# Side-chain replacements in a minibinder for an Actinomadura protein

The target was the pyrroline-5-carboxylate reductase catalytic N-terminal domain-containing protein from Actinomadura.

Target sequence: MRFREPAAGAEARAPVIGIVGCGRMGTALAETFAAQRRPVLLASRDGRSASGLAERLPGAGAGGLERVAREADIVALASPLAAIQTEIAPRIRAHVVGKPVIDMSNPCGHDLLGHGSAAELIARLLPGGAVVKAFNCLSARQLAGVARGGVTLTVPIAGDDPRAKQAVRSIIEPAGLDVADAGGLPGSRWIEALAQLLMRLEKQPGPSDAVGFRLLRLIACEATWARP

Starting minibinder sequence: SEEKRKIYEKVIKVLERLLSEGFSTDEMIKEIEEMKKFLEESGGQFFWLYVYFDDLLKAIKSGADPDEVKKMMERIIKILKKVMKAEEEDD

In silico complex, binder last:
């Protein structure tokens, strides 16, 4: 490095991202954030998966579920909805008040207890948490930058807290992904339906690994519509 | 655990009684409030059930259709029976 580093800012500390679940999606997310040099804390049900992953990633740590939720500034739920509902949410709810919580789950036939989406059910179980739907419409490989086919894929998001959505946008865009804001948390209903559609299209005859989502924004030659 | 299963069984029994008997609205509210207190005292691992009973109570107090209330209770029973059966198979 022949150039001088920029002067350190007064704000110093980068947000710590807690990742709950070290399956395929949780691992892809941890690798993505570690590559961005973001502080990552990992939790897994067996503990060994989180510790093993943390050992492979510079600047990553592992801990118990409650500690990870307490110490993280943003909590990503990379676990199945059933585990979130019956095990994770009860243990972390006191630790996520005022924090962005990313719901990456898909319902997959799980009973939503009368709620319109998995994200809305999770928000009911995490009172005071700022739940944001994100990352449910792409595969772990696509998140990791592999199976994108040279296209900037779009991550649809939904949530009721604008500051939480901005925080989530700030971790999506550096990964080379675009963001489409579907509005308040009930927008999660459509985002979850989109994921179901993508999975069904992948199962049809032909190259099933090529399915992804990109929002095309059509812009007129003048770039804006004249309206008061 | 064995204690967790006993709590699920008690929840199912209370709901089955509410579905099978001619409870007045006031009686049903009282039973549901007692169940919420019981779940709160039983530990944080039952918070998801507490939340569902809270939703049930709000529906009744707001004058929801009795058939909707019945469906909400049947849904809880169905889920709990599935959870308990899966736990037995994992032993």

All structures and binding outcomes described here were computed, and no affinity was measured.

## 1. A86Y

Swapping in A86Y was predicted to give a weaker binder than the parent sequence, meaning the best design so far, here the starting one. A86 lay in the binder's fourth helix and made no consistent contact with the target. With a large aromatic ring in place of its methyl group, the mutant could not be placed reliably on the target. No contact of A86 explained this, and the replacement was dropped.

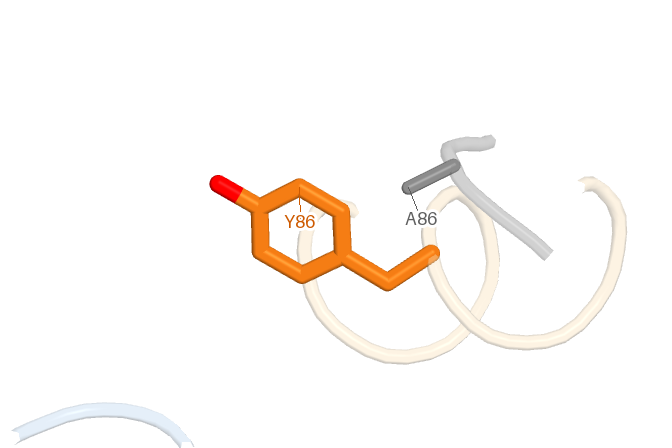
The A86Y site, with no target residue near enough to draw; close-ups show the old side chain in gray, the new in orange and target residues in blue. Dashes in these pictures mark polar contacts in a single prediction; the description keeps to bonds found in a majority of the models.

## 2. R75N

The R75N mutant was expected to associate with the target less readily than the parent sequence. From helix 4, R75 had rested against target loop residues D111 and L113 and formed a salt bridge with D111. The mutant's binding geometry was uncertain. Asparagine is short and neutral, so it probably supplied neither the reach nor the charge that suited this loop, and arginine was retained.

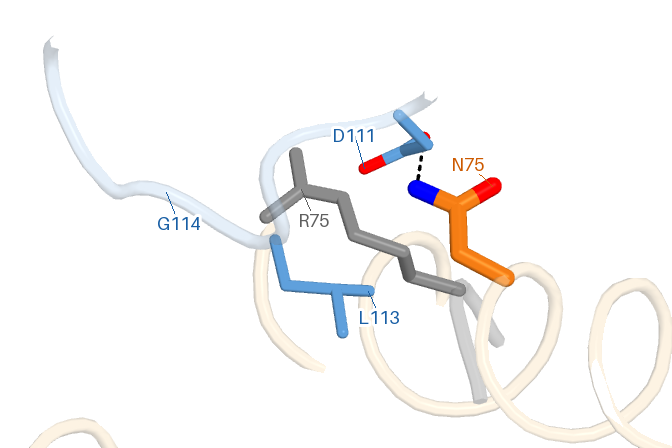
R75N beside target residues D111, L113 and G114.

## 3. W48N and V51E

Together, W48N and V51E were predicted to be affinity-reducing. Both positions lay in binder helix 3, where W48 had covered target Q85 and T86, and V51 had met target R124 and L125. The mutant had no well-defined position on the target. Exchanging two hydrophobic side chains for polar ones plausibly made this face costlier to bury, but their separate effects could not be told apart. Neither was kept.

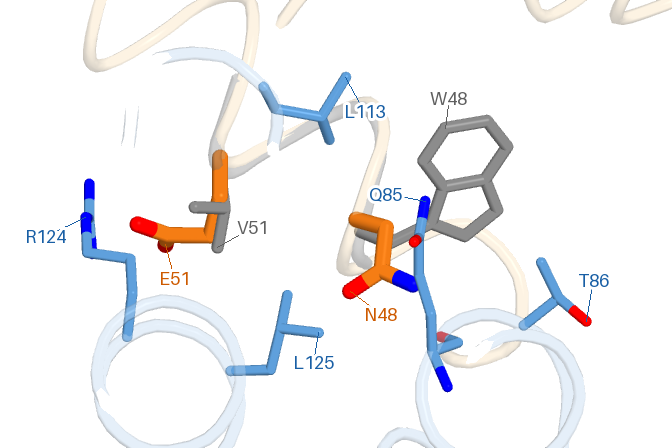
W48N and V51E with target Q85, T86, L113, R124 and L125, the mutant superimposed on the earlier design's pose.

## 4. V51I

The computed effect of V51I on binding was detrimental. Isoleucine preserved the hydrophobic, branched character of the helix 3 valine and added just one carbon, yet the mutant could not be docked with confidence. The valine's fit against target R124 and L125 may have left little spare room. V51 stayed.

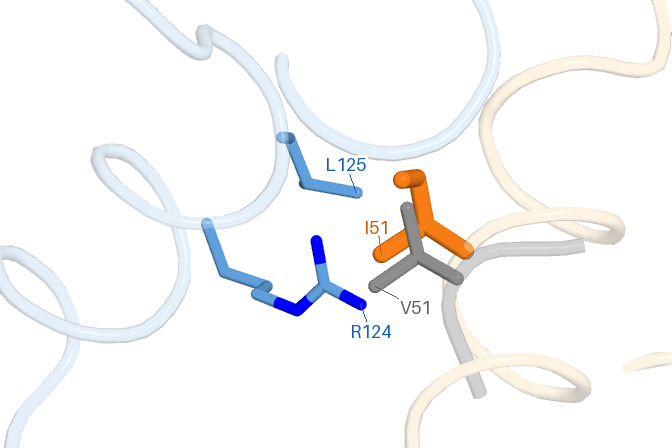
V51I next to target R124 and L125.

## 5. Q45F

According to the model, Q45F moved binding downward relative to the parent sequence. Q45, in a binder loop, had only grazed target T86 and P90. Phenylalanine might in principle have offered those residues more nonpolar surface, but no dependable arrangement of the complex emerged. The glutamine's faint contacts did little to explain the decline, and the mutant was set aside.

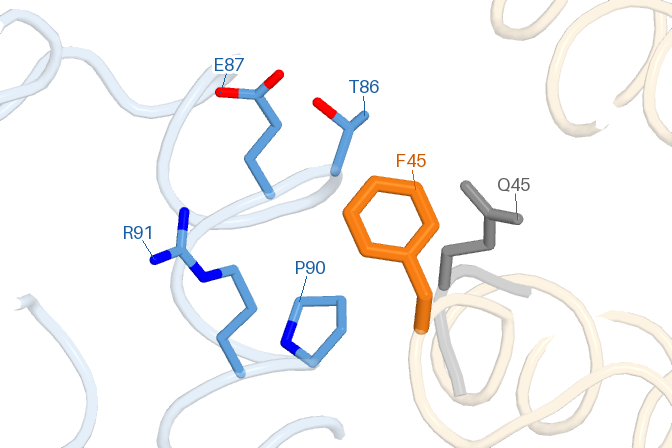
Q45F with target T86, E87, P90 and R91.

## 6. V51I and A86Y

Introducing V51I and A86Y together was predicted to leave the minibinder a weaker partner for the target. The first enlarged the helix 3 side chain facing target R124 and L125, while the second altered a helix 4 position outside the interface. The binding mode was unresolved, as it had been for each single mutant. Neither replacement compensated for the other, and the parent sequence stood.

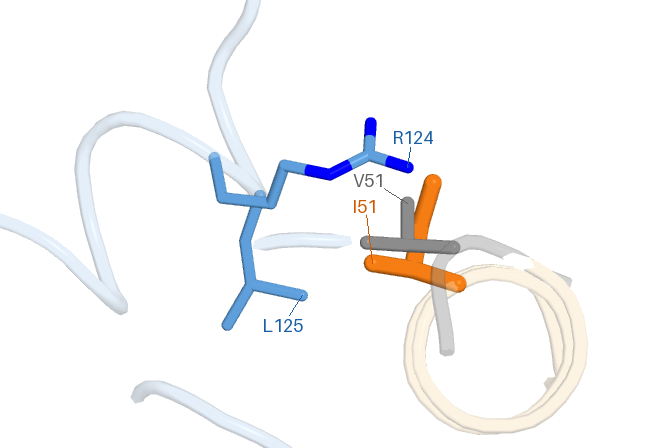
The V51I site of the double mutant, with target R124 and L125.

## 7. F47L

In the prediction, the F47L mutant associated less readily than the parent sequence. F47, in helix 3, had lain against target R93, L125 and P127, and the leucine mutant found no convincing placement. A flat ring can cover both hydrophobic side chains and the stem of an arginine. Leucine may have matched that surface less well, suggesting that hydrophobicity alone was not enough in this design. It was not adopted.

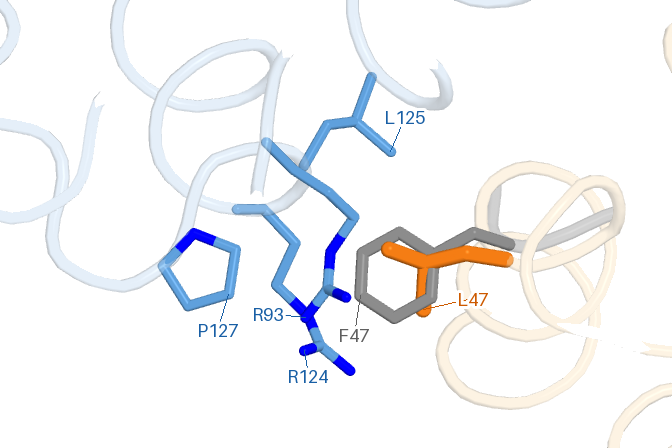
F47L among target R93, R124, L125 and P127.

## 8. W48A

W48A was classed as affinity-reducing in the prediction. It removed the indole ring that had extended from binder helix 3 over target Q85 and T86, and the mutant's orientation on the target became uncertain. Unlike mutant 3, this one isolated position 48. The likely cost was the loss of a broad contact surface that a methyl group could not supply, and tryptophan was retained.

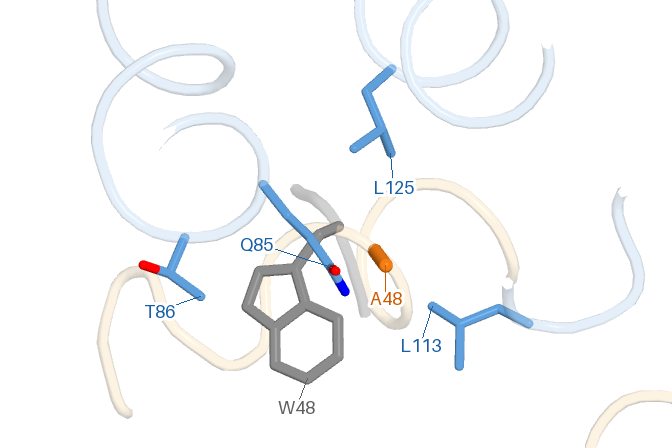
W48A with target Q85, T86, L113 and L125.

## 9. F47R

The modelled effect of F47R on binding was unfavorable. The replacement put a flexible, positively charged side chain where the helix 3 phenylalanine had met target R93, L125 and P127. No reliable complex was obtained. As with leucine, the ring's fit was presumably lost, and repulsion from target R93 may have added to the cost. F47 remained.

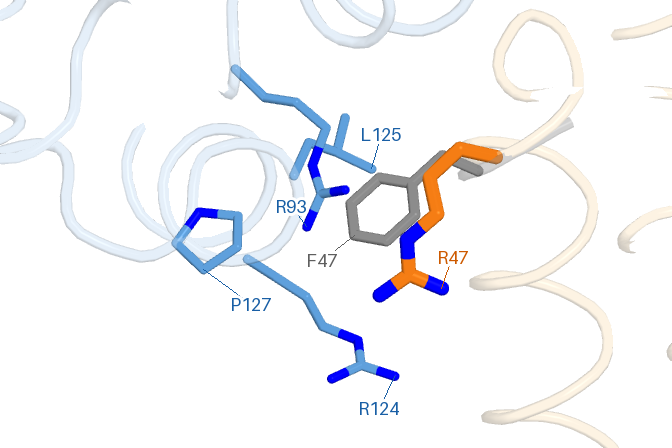
F47R among target R93, R124, L125 and P127.

## 10. Q45A and K58E

With Q45A and K58E, predicted binding fell below that of the parent sequence. The binder's loop residue Q45 had brushed target T86 and P90, while K58 in helix 3 had sat near the similarly charged target R124. Reversing that charge might have been expected to help, but the mutant had no clear binding geometry. The contacts did not explain the result, and K58E was not assessed alone. Both replacements were discarded.

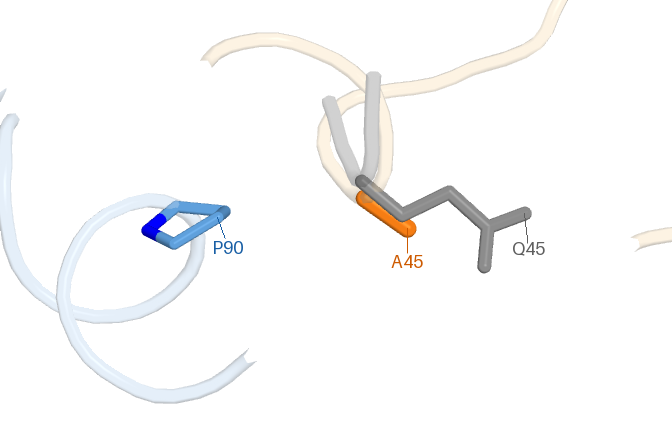
The Q45A site of the double mutant, with target P90.

## 11. D54N and R75Q

Swapping in D54N and R75Q gave what was predicted to be a weaker binder. D54 in helix 3 had formed a salt bridge with target R124. R75 in helix 4 had formed another with target D111 while also touching L113. Neutral amides could sustain neither ion pair, a plausible reason why the mutant could not be positioned reliably. The loss could not be assigned to either replacement, although it agreed with the R75N result, and neither was kept.

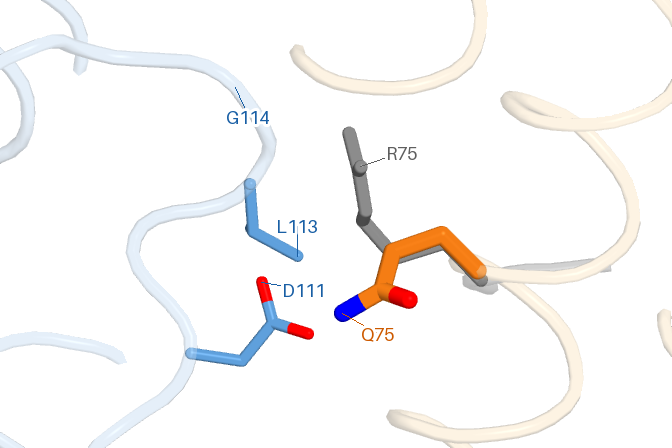
The R75Q site with target D111, L113 and G114, the double mutant superimposed on the earlier design's pose.

## 12. Y52F

The Y52F mutant was predicted to associate far more readily than the parent sequence. Y52, in helix 3, had leaned on target L113, whereas F52 made no persistent target contact. Binder R75 also lost touch with L113, and binder I79 with target D111, so added contacts did not account for the gain. Removing the hydroxyl may have spared a polar group an unfavorable environment or helped the binder's helices settle together. This mutant became the parent sequence.

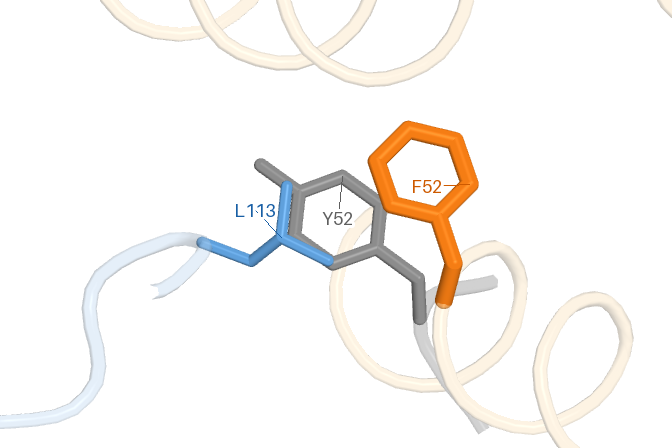
Y52F near target L113.

## 13. L19I

L19I was predicted to be strongly affinity-enhancing. Position 19 lay in binder helix 1, and neither leucine nor isoleucine there held a contact with the target. Elsewhere, binder I76 in helix 4 gained a contact with target L113. Since the replacement only moved a branch point in the side chain, it probably acted indirectly, by adjusting how the helices fitted together. L19I was carried forward alongside Y52F.

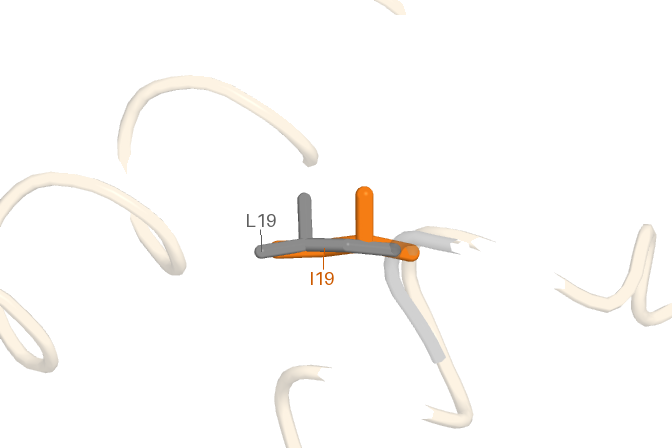
The L19I site, with no target residue close enough to be drawn.

## 14. W48A

In the parent sequence now carrying Y52F and L19I, the computed effect of W48A on binding was severely detrimental. The helix 3 tryptophan had by then been contacting target P90 as well as Q85 and T86, and without it the complex was again poorly defined. Proline rings make good partners for aromatic side chains. The repeated loss supported a role for W48 as an anchor, and it was kept.

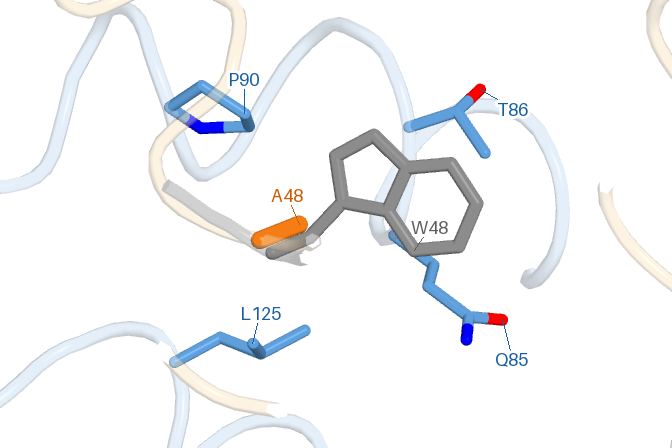
W48A with target Q85, T86, P90 and L125.

## 15. M28V and I76L

According to the model, M28V and I76L together moved binding upward. Position 28, in helix 2, stayed out of the interface with either side chain. In helix 4, L76 only skimmed target L113, which I76 had contacted more fully, but binder F52 and M72 both gained contacts with that leucine. A rearranged hydrophobic patch around L113 may have been responsible, though neither replacement could be credited alone. Both entered the parent sequence.

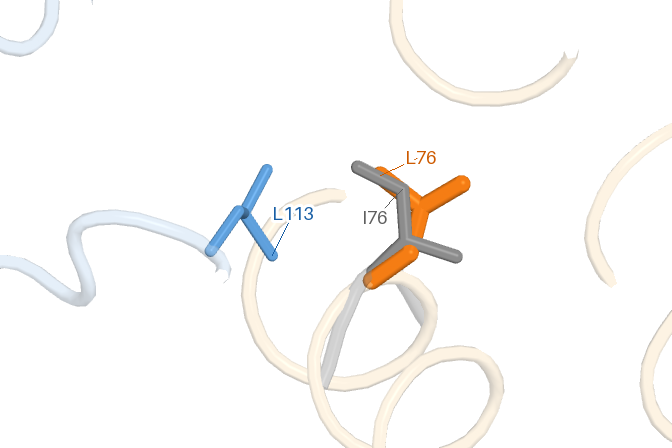
The I76L site of the double mutant, with target L113.

## 16. F47V and A86Y

Swapping in F47V and A86Y was predicted to leave the minibinder about as good a binder as before. In helix 3, V47 kept the phenylalanine's contact with target R93, gave up L125 and P127, and picked up P90. Y86 in helix 4, like the alanine, stayed clear of the target, while binder I79 gained a contact with target H110.

The new contacts may have offset those lost. A ring at position 47 was thus not indispensable here, although the changed parent sequence and the accompanying A86Y prevented a direct comparison with F47L and F47R. With no clear gain, the pair was not adopted.

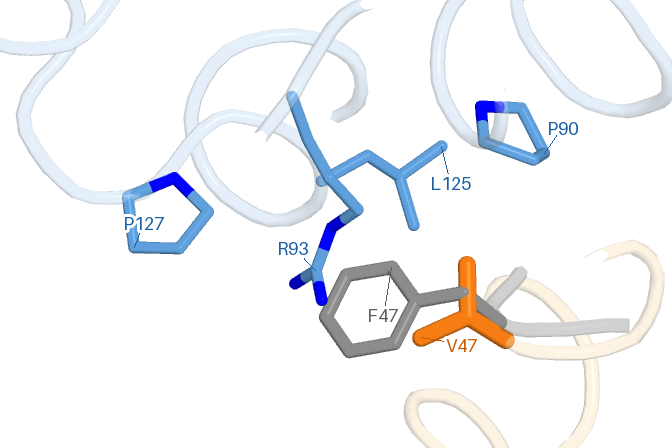
The F47V site of the double mutant, with target P90, R93, L125 and P127.

## 17. D55N

The D55N mutant was expected to associate far less readily than the parent sequence. D55, in helix 3, had formed a salt bridge with target R124, and the mutant could not be seated on the target with any certainty. Asparagine has nearly the size and shape of aspartate, so the missing negative charge was the likely cause. Neighboring D54 apparently could not compensate, and D55 was retained.

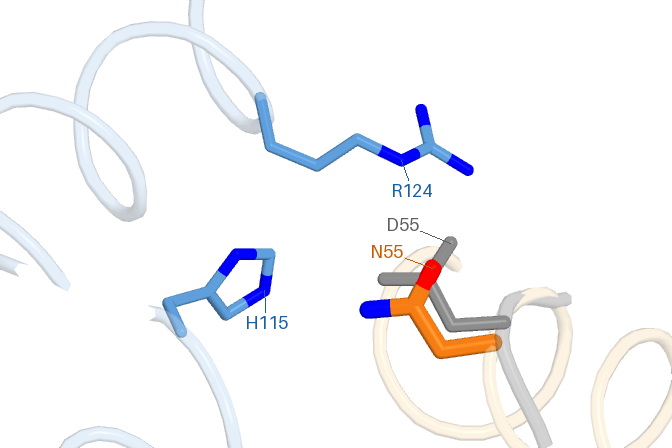
D55N with target H115 and R124, the mutant superimposed on the earlier design's pose.

## 18. V51Y

V51Y was rated strongly affinity-reducing by the model. The tyrosine in helix 3 preserved the valine's contacts with target R124 and L125 and added a hydrogen bond to target R93. However, binder F47 lost its contact with target P127, and binder W48 lost target P90. The bulky ring probably displaced these neighbors, at a cost the hydrogen bond did not repay. This fitted the limited room suggested by V51I, and valine stayed.

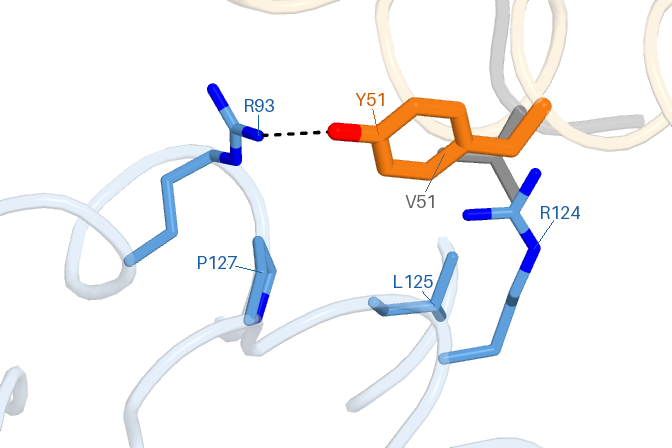
V51Y among target R93, R124, L125 and P127.

## What the predictions favored

The best design was mutant 15, which carried L19I, M28V, Y52F and I76L. It was predicted to bind far better than the starting design, through a confidently modelled interface.

Final sequence: SEEKRKIYEKVIKVLERLISEGFSTDEVIKEIEEMKKFLEESGGQFFWLYVFFDDLLKAIKSGADPDEVKKMMERLIKILKKVMKAEEEDD

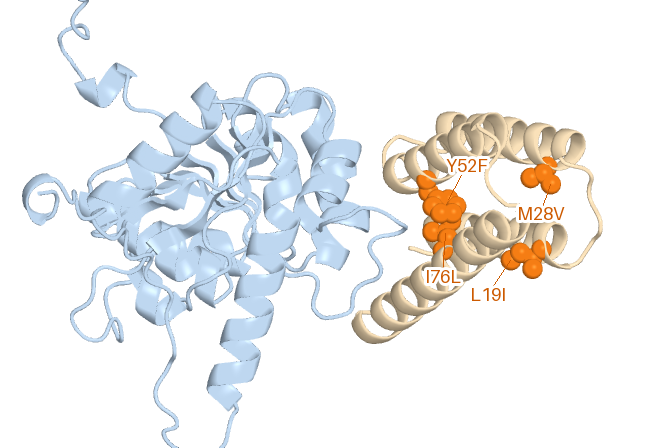
The whole final complex, with the target in pale blue, the binder in pale orange and the side chains that differ from the start as orange spheres.

Against the target's helices, the predictions favored a hydrophobic face on binder helix 3. Position 48 called for a large aromatic side chain, with tryptophan covering target Q85, T86, P90 and L125 in the final complex. Position 51 called for a small one, with valine against target R124 and L125. Phenylalanine at 47 spanned target R93, L125 and P127, although valine was tolerated in one double mutant.

Charge pairing flanked this face. Binder D54 and D55 both engaged target R124, with the clearest evidence for a negative charge at 55, and the long, positive R75 paired with target D111. Binder D90 also formed a salt bridge with target R45, though its contribution was untested. Target L113 was best served by nonpolar surface from binder F52, M72, I79 and the stem of R75. The predicted gains came from conservative replacements around that leucine or away from the interface.

The predictions argued against shrinking W48, enlarging V51, placing leucine or arginine at 47, restoring the hydroxyl at 52, or neutralizing D55 or R75.